Biochemist: The target is 5-hydroxyisourate hydrolase, an enzyme of uric acid breakdown. The site is a patch of strands and adjoining loops, and the binder is an antibody Fv.

Target sequence: MSLSTHVLDTARGRPAPGLQVTCERRDGDGWQHLTTRETNDDGRIGDLLGREELTAGVHRLTFATGAWAAAHGRETFWPEVTVTFEIAAPDEHHHVPLLLSPFGYSTYRGS

Starting Fv: VH: EVQLVESGAEVKKPGSSVKVSCKASGYTSNEYMMHWVRQAPGQGLEWMGGIIFVLGLTYYAQKFQGRVTITADESTSTAYMELSSLRSEDTAVYYCARAKISYMTKMGVWGQGTTVTVSS VL: QSALTQPASVSGSLGQSVTISCTGTSSEVGPWDFDSWYQQHPGKAPNLMIYEGKRQSGVSNRFSGSKSGNTASLTISGLQAEDEADYYCSSLTGNREWVFGGGTKLTVL

Predicted complex (target, then binder):
């Protein structure tokens, strides 16, 4: 089982490749950095955390939306987007995608 | 393989409303957008709006703002389009079409169409 | 809905080739990202033929799509009688509205 994400450029109706995503886990009053990866050509990171890295607890993903928009000549209100969520069952797959547009975004727990 | 089945034909009076359903069968992931596209007799295709199932997020063509409401029931894999304040110009075939969320412009699967006739 | 302009009709003889054009305006279709073509036979739902210049599964290799500037083209070679249909291009606008061209009726002579 793994933690995965998928970044979608909803203004163009297509994936957002080459977007940096940082995963952290809450550690007391602060955050422990776990990994930083980039989305592939399909806008995905399939194994942001692998089976043995996946643990229970509060996590967050930070999407480098500002840098991505600059690299692709896009307008954005979002220099970054951070999504905080809880992993209660680390033996399950967790999919946390981002639907990104210049002035809005959505996320959900996917499959 | 996904199939889309729409509700049956409707005859309506001006000023009333119609609600068309579109049920997806086969593989039924909720990570898709259901589009609604109509076609008046002898005319081209006209996009009305759509809904992203997993989010309940709706998009509407400006032309239909205030008259169209699009909803979804994830438990039955069914989308609904309700058009209110009907006029004779709303006589058309109403199609649903499905696109995966990754490629929302790719309307790869279409319903059979629902004929709505508006006459006094 | 004139964001995408198509000729009203085109014709060609059996075995020949035809090309259907679709031209967008910069005011409603931002950077030209249109890339889908639909075929519709009378009384039937539209059927997706080309997406991002690529044929969809089950579509004959006689159909091809290309794009140059603000104009996309659908080319049908080796025309057959069953190719007689209406053809629509489609795109997403910067206002998150999906648009179709006005449609082109292909007549096979």

Structural biologist: All the structures and outcomes here are predicted by a model, and none is measured in an experiment. Numbering runs sequentially along each chain, with no antibody scheme, and binder residues are marked VH or VL. On the target, the site includes the nonpolar L8 and L99, the aromatic Y108, and a stretch from T10 to P15 that carries the positively charged R12 and R14. Each mutant is made from and compared with the template, the best design so far.

Biochemist: What happens with VH E31V and VH I52M together?

Structural biologist: VH E31, in CDR-H1, lies against target Y108 and hydrogen-bonds to it, while VH I52, in CDR-H2, just grazes target L99. The mutant ranks far worse and cannot be placed reliably on the target. Valine's side chain cannot hydrogen-bond, which may matter, but this pair does not separate the two substitutions.

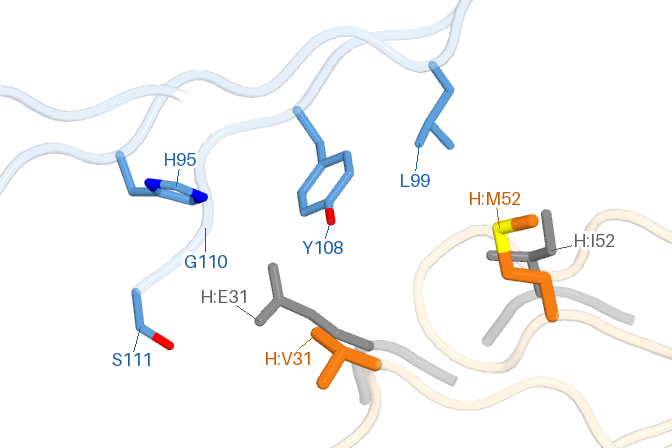
VH E31V and VH I52M near target L99 and Y108, with old side chains in gray, new ones in orange and target residues in blue. Here and below, any dashes link polar atoms that lie close in one sampled model; some don't hold up in repeat predictions, and the text doesn't count them.

Biochemist: And VL N95G, in CDR-L3?

Structural biologist: The asparagine has no lasting contact with the target. The ranking stays about level, so the template is unchanged. Glycine brushes target T10 and A11, and VL R96 loses its hydrogen bond to target S101, which suggests that this bond contributes little.

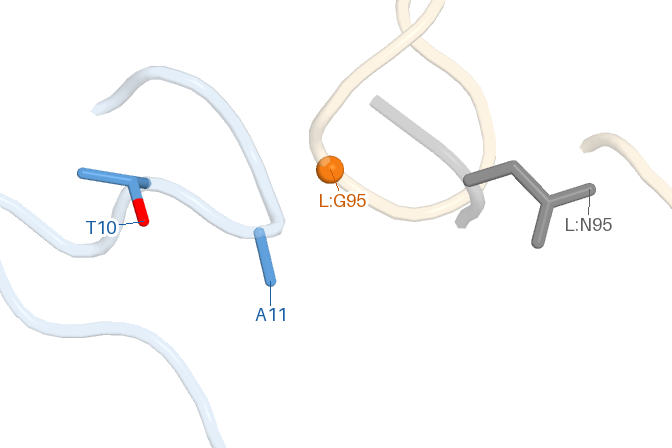
VL N95G beside target T10 and A11, with the old binder superimposed on the new pose.

Biochemist: What does VH E31V do alone?

Structural biologist: It replaces the glutamate that packs and hydrogen-bonds with target Y108, this time leaving VH I52 in place. The modelled interface deteriorates sharply, and no dependable pose emerges. This substitution is therefore enough for a large loss, plausibly because valine lacks both the reach and the carboxylate.

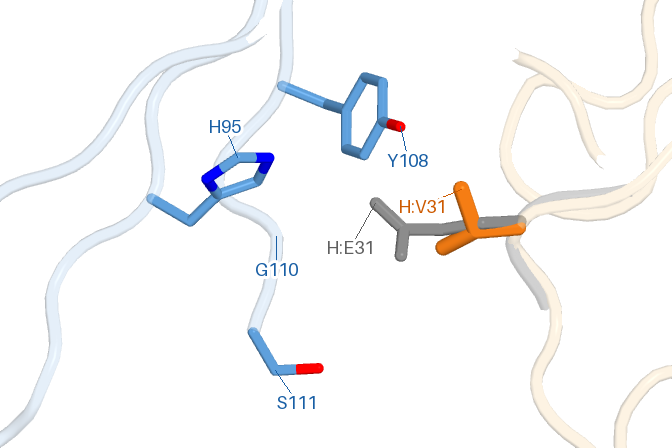
VH E31V with target H95, Y108, G110 and S111.

Biochemist: How about VH E31I with VH I101L?

Structural biologist: Both original residues meet target Y108, and VH I101, in CDR-H3, also rests on target L8. This mutant ranks far worse, with a placement too uncertain to read contacts from. Isoleucine at VH 31 would forfeit the hydrogen bond just as valine does, but the leucine's share is unknown.

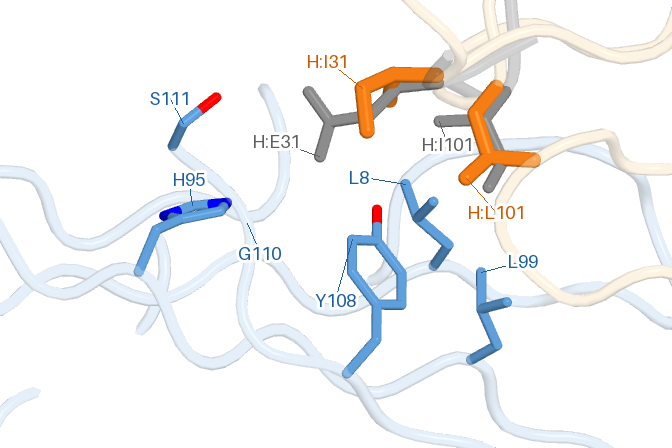
VH E31I and VH I101L near target L8, L99 and Y108.

Biochemist: What about VL D33G, in CDR-L1?

Structural biologist: The aspartate makes a salt bridge with target R12 and a backbone-mediated hydrogen bond with target R14. The modelled interface holds roughly steady, and the template keeps its aspartate. Glycine makes no persistent contact, but VL W32 now leans on target R12, perhaps compensating.

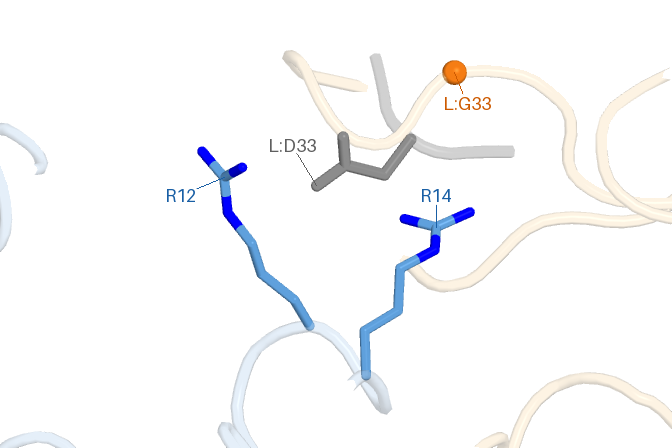
VL D33G beside target R12 and R14.

Biochemist: And its neighbour, VL W32D?

Structural biologist: In the template, that tryptophan does not consistently touch the target. The mutant ranks about the same and is not carried forward. The aspartate gains a backbone-mediated hydrogen bond with target R12, possibly worth little where water competes for the same groups.

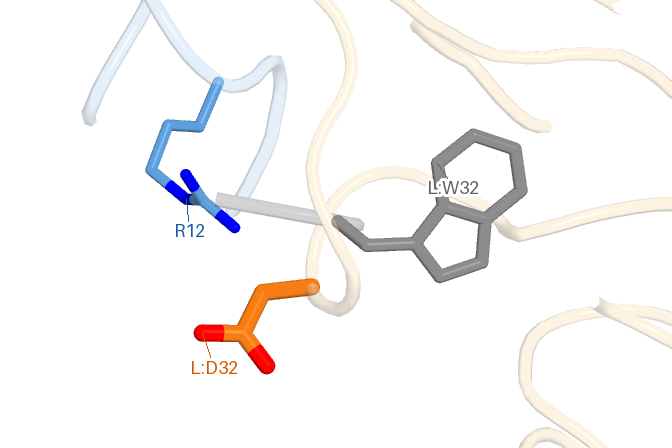
VL W32D and target R12, with the old binder overlaid on the new pose.

Biochemist: What comes of VH T58P plus VH S102D?

Structural biologist: VH T58, in CDR-H2, has no regular target partner. VH S102, in CDR-H3, lightly touches several target residues, including H6, L8 and R44. The ranking hardly moves, and the template stays. The proline makes no stable contact, while the aspartate lies against target H6 and forms a salt bridge with target R44. Meanwhile VL D35 loses its salt bridge with target R14, so gain and loss may cancel.

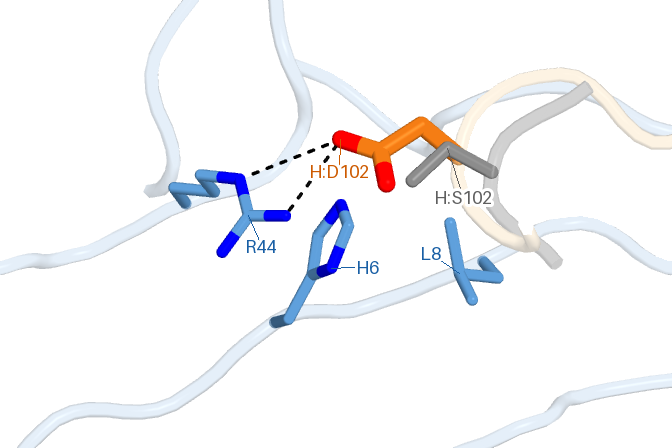
VH S102D among target H6, L8 and R44.

Biochemist: How does VH L55W fare?

Structural biologist: This CDR-H2 leucine sits against target S106 and Y108. With tryptophan the modelled interface deteriorates severely. There is no trustworthy pose to inspect, but the indole ring is probably too bulky for the space.

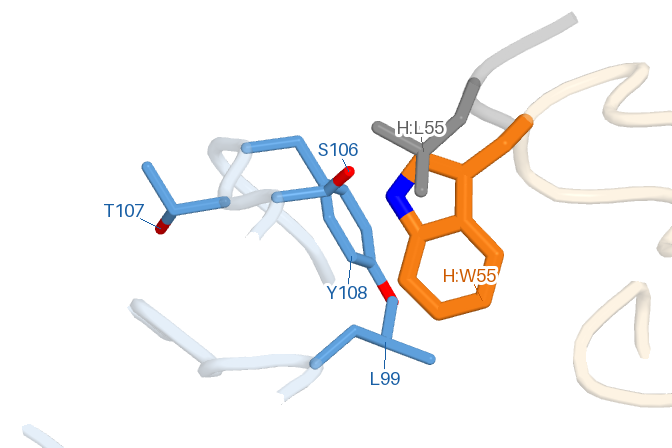
VH L55W near target L99, S106 and Y108.

Biochemist: And VH L55V?

Structural biologist: It replaces the same leucine on target S106 and Y108. The mutant ranks better and becomes the template. Valine keeps those contacts and adds target L99, while VH M104, in CDR-H3, gains packing against target G13. Taken with the tryptophan result, this suggests that a compact nonpolar side chain lets the surfaces fit more closely.

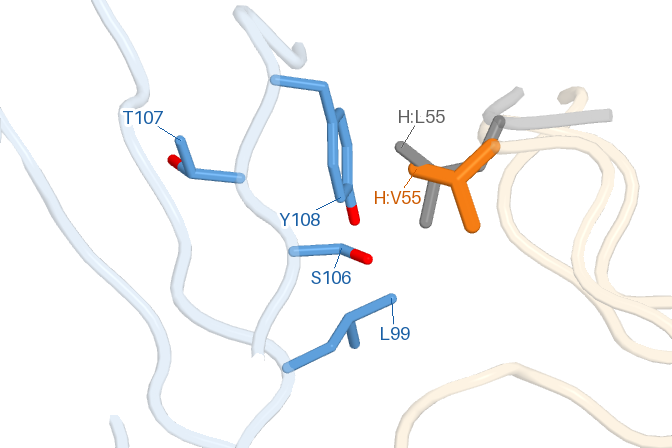
VH L55V near target L99, S106 and Y108.

Biochemist: What is the effect of VH T105N?

Structural biologist: The threonine, in CDR-H3, skims target R12, G13 and R14. There is no appreciable change in rank, so the template stands. Asparagine finds no steady partner, which implies that the threonine's light contacts are dispensable.

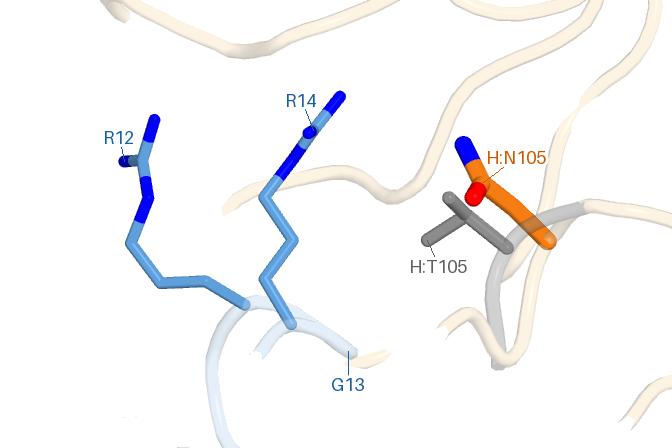
VH T105N alongside target R12, G13 and R14.

Biochemist: And VH I101E?

Structural biologist: In the present template, this isoleucine nestles against target L8 and L99. The mutant ranks far worse, and its position on the target is unresolved. A likely reason is the cost of taking a carboxylate out of water and setting it between leucines that cannot balance its charge.

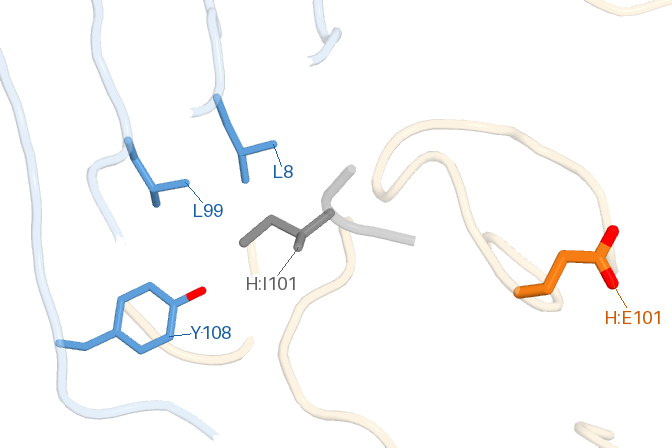
VH I101E near target L8, L99 and Y108, with the mutant superimposed on the template's pose.

Biochemist: What about VH V55P together with VL R96S?

Structural biologist: VH V55 contacts target L99, S106 and Y108, whereas VL R96, in CDR-L3, only grazes target T10, A11, S101 and P102. The modelled interface deteriorates. Proline retains only target Y108, and serine has no lasting contact. VH E31 leaves target Y108 for a salt bridge with target R44, VH V54 gains a backbone-mediated hydrogen bond with target Y108, and VH S102 hydrogen-bonds to target H6. The new polar contacts apparently fail to repay what is lost, though neither substitution can be blamed alone.

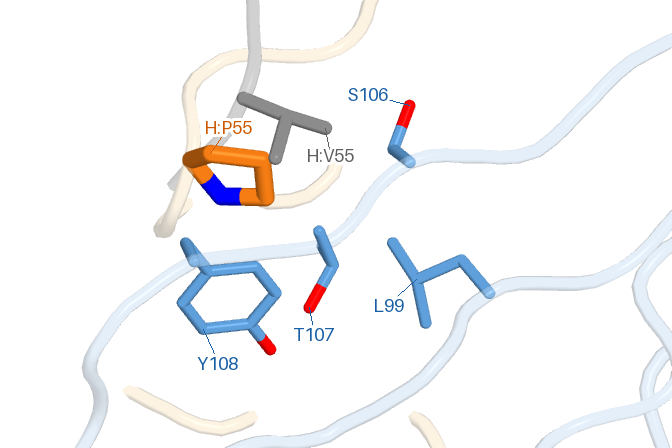
VH V55P with target L99, S106 and Y108.

Biochemist: And VH T105G combined with VL N95G?

Structural biologist: The threonine lightly touches target R12, G13 and R14, and the asparagine has no consistent partner. The modelled interface improves, and both glycines enter the template. VH G105 merely brushes target G13 and VL G95 makes no steady contact, so the contacts do not explain the gain. Glycine may let the loops relax. VL N95G was neutral on the starting design, but VH T105G is never seen alone, so the credit stays with the pair.

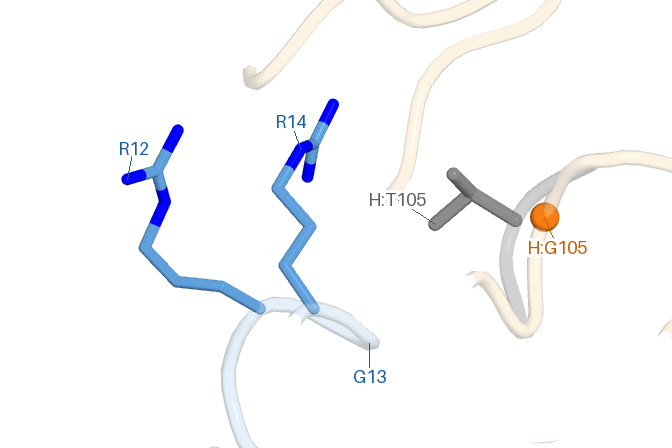
VH T105G alongside target R12, G13 and R14.

Biochemist: What does VL D35W do?

Structural biologist: In this template the CDR-L1 aspartate has only marginal contact with target R14. The mutant ranks worse. Tryptophan touches that arginine just as faintly, leaving the cause unclear. Added bulk or the loss of a nearby negative charge could be responsible.

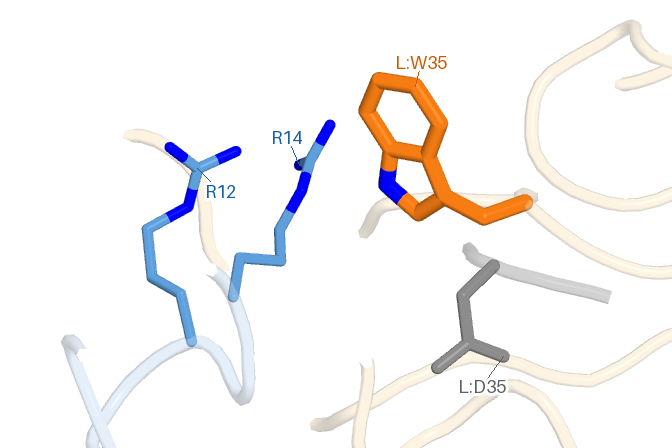
VL D35W near target R12 and R14.

Biochemist: How does VH E31V behave on the current template?

Structural biologist: The glutamate still packs and hydrogen-bonds with target Y108, and replacing it again ranks far worse. This time the pose can be read: valine lies against target Y108 without the hydrogen bond, and VH I101 gains packing with target L99. Nonpolar contact alone seems insufficient at VH 31.

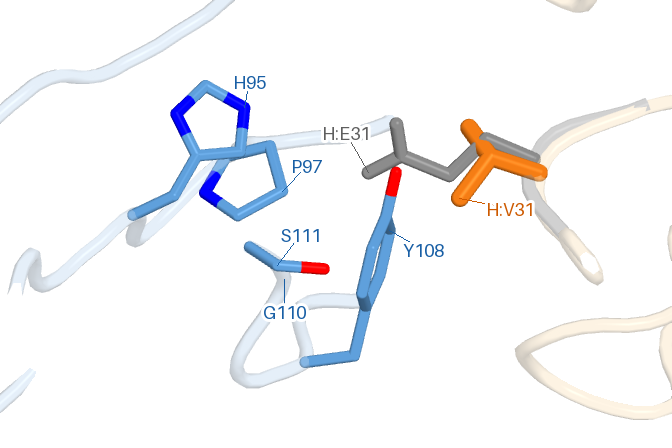
VH E31V with target H95, P97 and Y108.

Biochemist: What about VL E52D with VL T93A?

Structural biologist: VL E52, in CDR-L2, lies along target R14 and forms a salt bridge with it. VL T93, in CDR-L3, has no stable target contact. The pair ranks better, and both are carried forward. Aspartate keeps the salt bridge without the packing, alanine remains uninvolved, and VL F34 gains a backbone-mediated hydrogen bond with target R14. The shorter acid may position that arginine more favorably, although its effect is not separated from the alanine's.

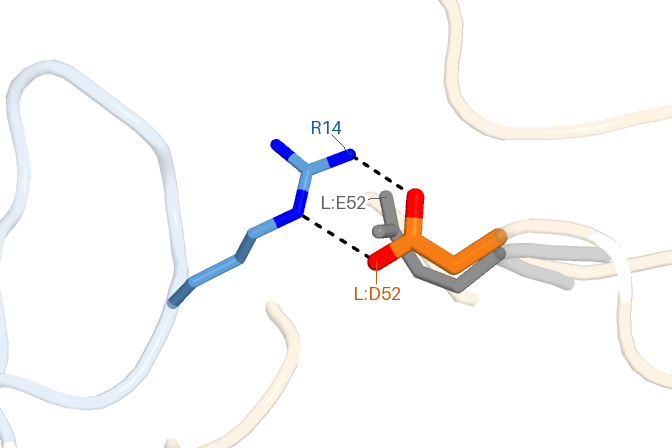
VL E52D beside target R14.

Biochemist: And VL D33G in this setting?

Structural biologist: The aspartate now forms salt bridges with both target R12 and R14. Here the modelled interface deteriorates. Glycine scarcely reaches target R14, and VL F34 loses its hydrogen bond to that residue. The same substitution was neutral on the starting design, so the aspartate's value appears to depend on the network around it.

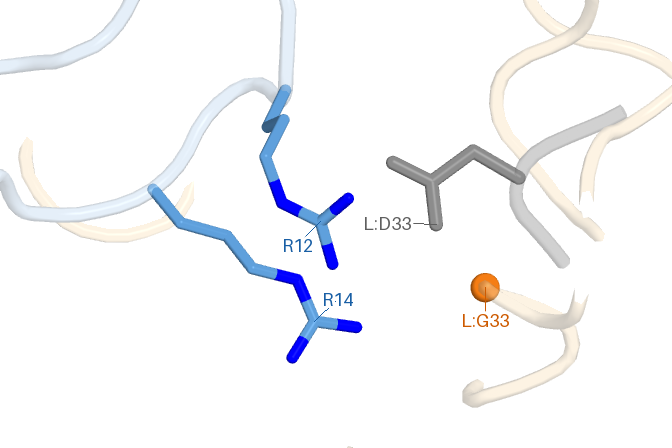
VL D33G beside target R12 and R14.

Biochemist: What happens with VL Y51V?

Structural biologist: This framework tyrosine makes only glancing contact with target G13 and R14. The mutant ranks far worse. Valine has no steady contact, VH Y103 loses its hydrogen bond to target D42, and VH M104 no longer packs against target T10. The ring probably braces CDR-H3, a role its direct target contacts would not reveal.

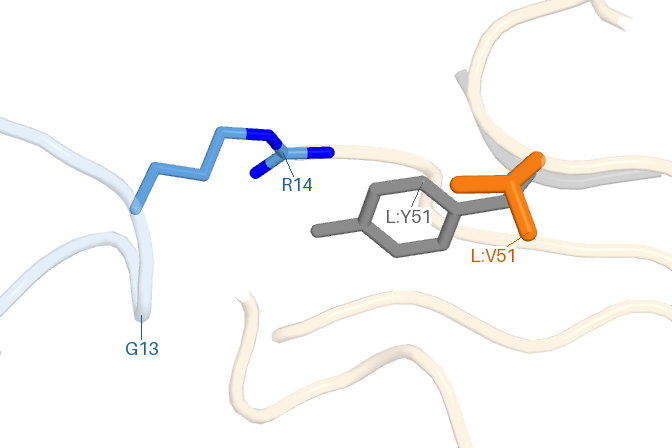
VL Y51V near target G13 and R14.

Biochemist: Which design is best overall?

Structural biologist: It carries VH L55V and T105G with VL E52D, T93A and N95G. It ranks far better than the start, and its interface is predicted with confidence.

Final Fv: VH: EVQLVESGAEVKKPGSSVKVSCKASGYTSNEYMMHWVRQAPGQGLEWMGGIIFVVGLTYYAQKFQGRVTITADESTSTAYMELSSLRSEDTAVYYCARAKISYMGKMGVWGQGTTVTVSS VL: QSALTQPASVSGSLGQSVTISCTGTSSEVGPWDFDSWYQQHPGKAPNLMIYDGKRQSGVSNRFSGSKSGNTASLTISGLQAEDEADYYCSSLAGGREWVFGGGTKLTVL

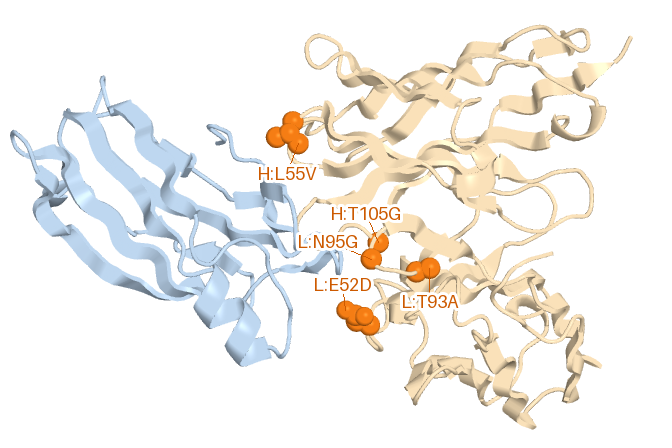
The whole final complex, with the target in pale blue, the binder in pale orange and side chains that differ from the start as orange spheres.

Biochemist: So what does this target want from a binder?

Structural biologist: Around target L8, L99 and Y108, the predictions favor modestly sized aliphatic side chains, supplied by VH I52, V54, V55 and I101, with a glutamate at VH 31 to hydrogen-bond to the tyrosine. In CDR-H3, VH Y103 rests on target P15 and hydrogen-bonds to target D42, while VH M104 covers target T10 and pairs backbone to backbone with target G13, though neither position is varied here.

For target R12 and R14, the predictions favor acidic partners, VL D33 and D52, supported by the VL F34 hydrogen bond and by packing from VL L92. They also favor keeping VL Y51, and having glycines together at VH 105 and VL 95. They argue against a nonpolar replacement at VH 31, an acid at VH 101, and tryptophan at VH 55 or VL 35, with proline at VH 55 also suspect. An added polar contact does not by itself promise stronger predicted binding, particularly when an existing one is lost in exchange.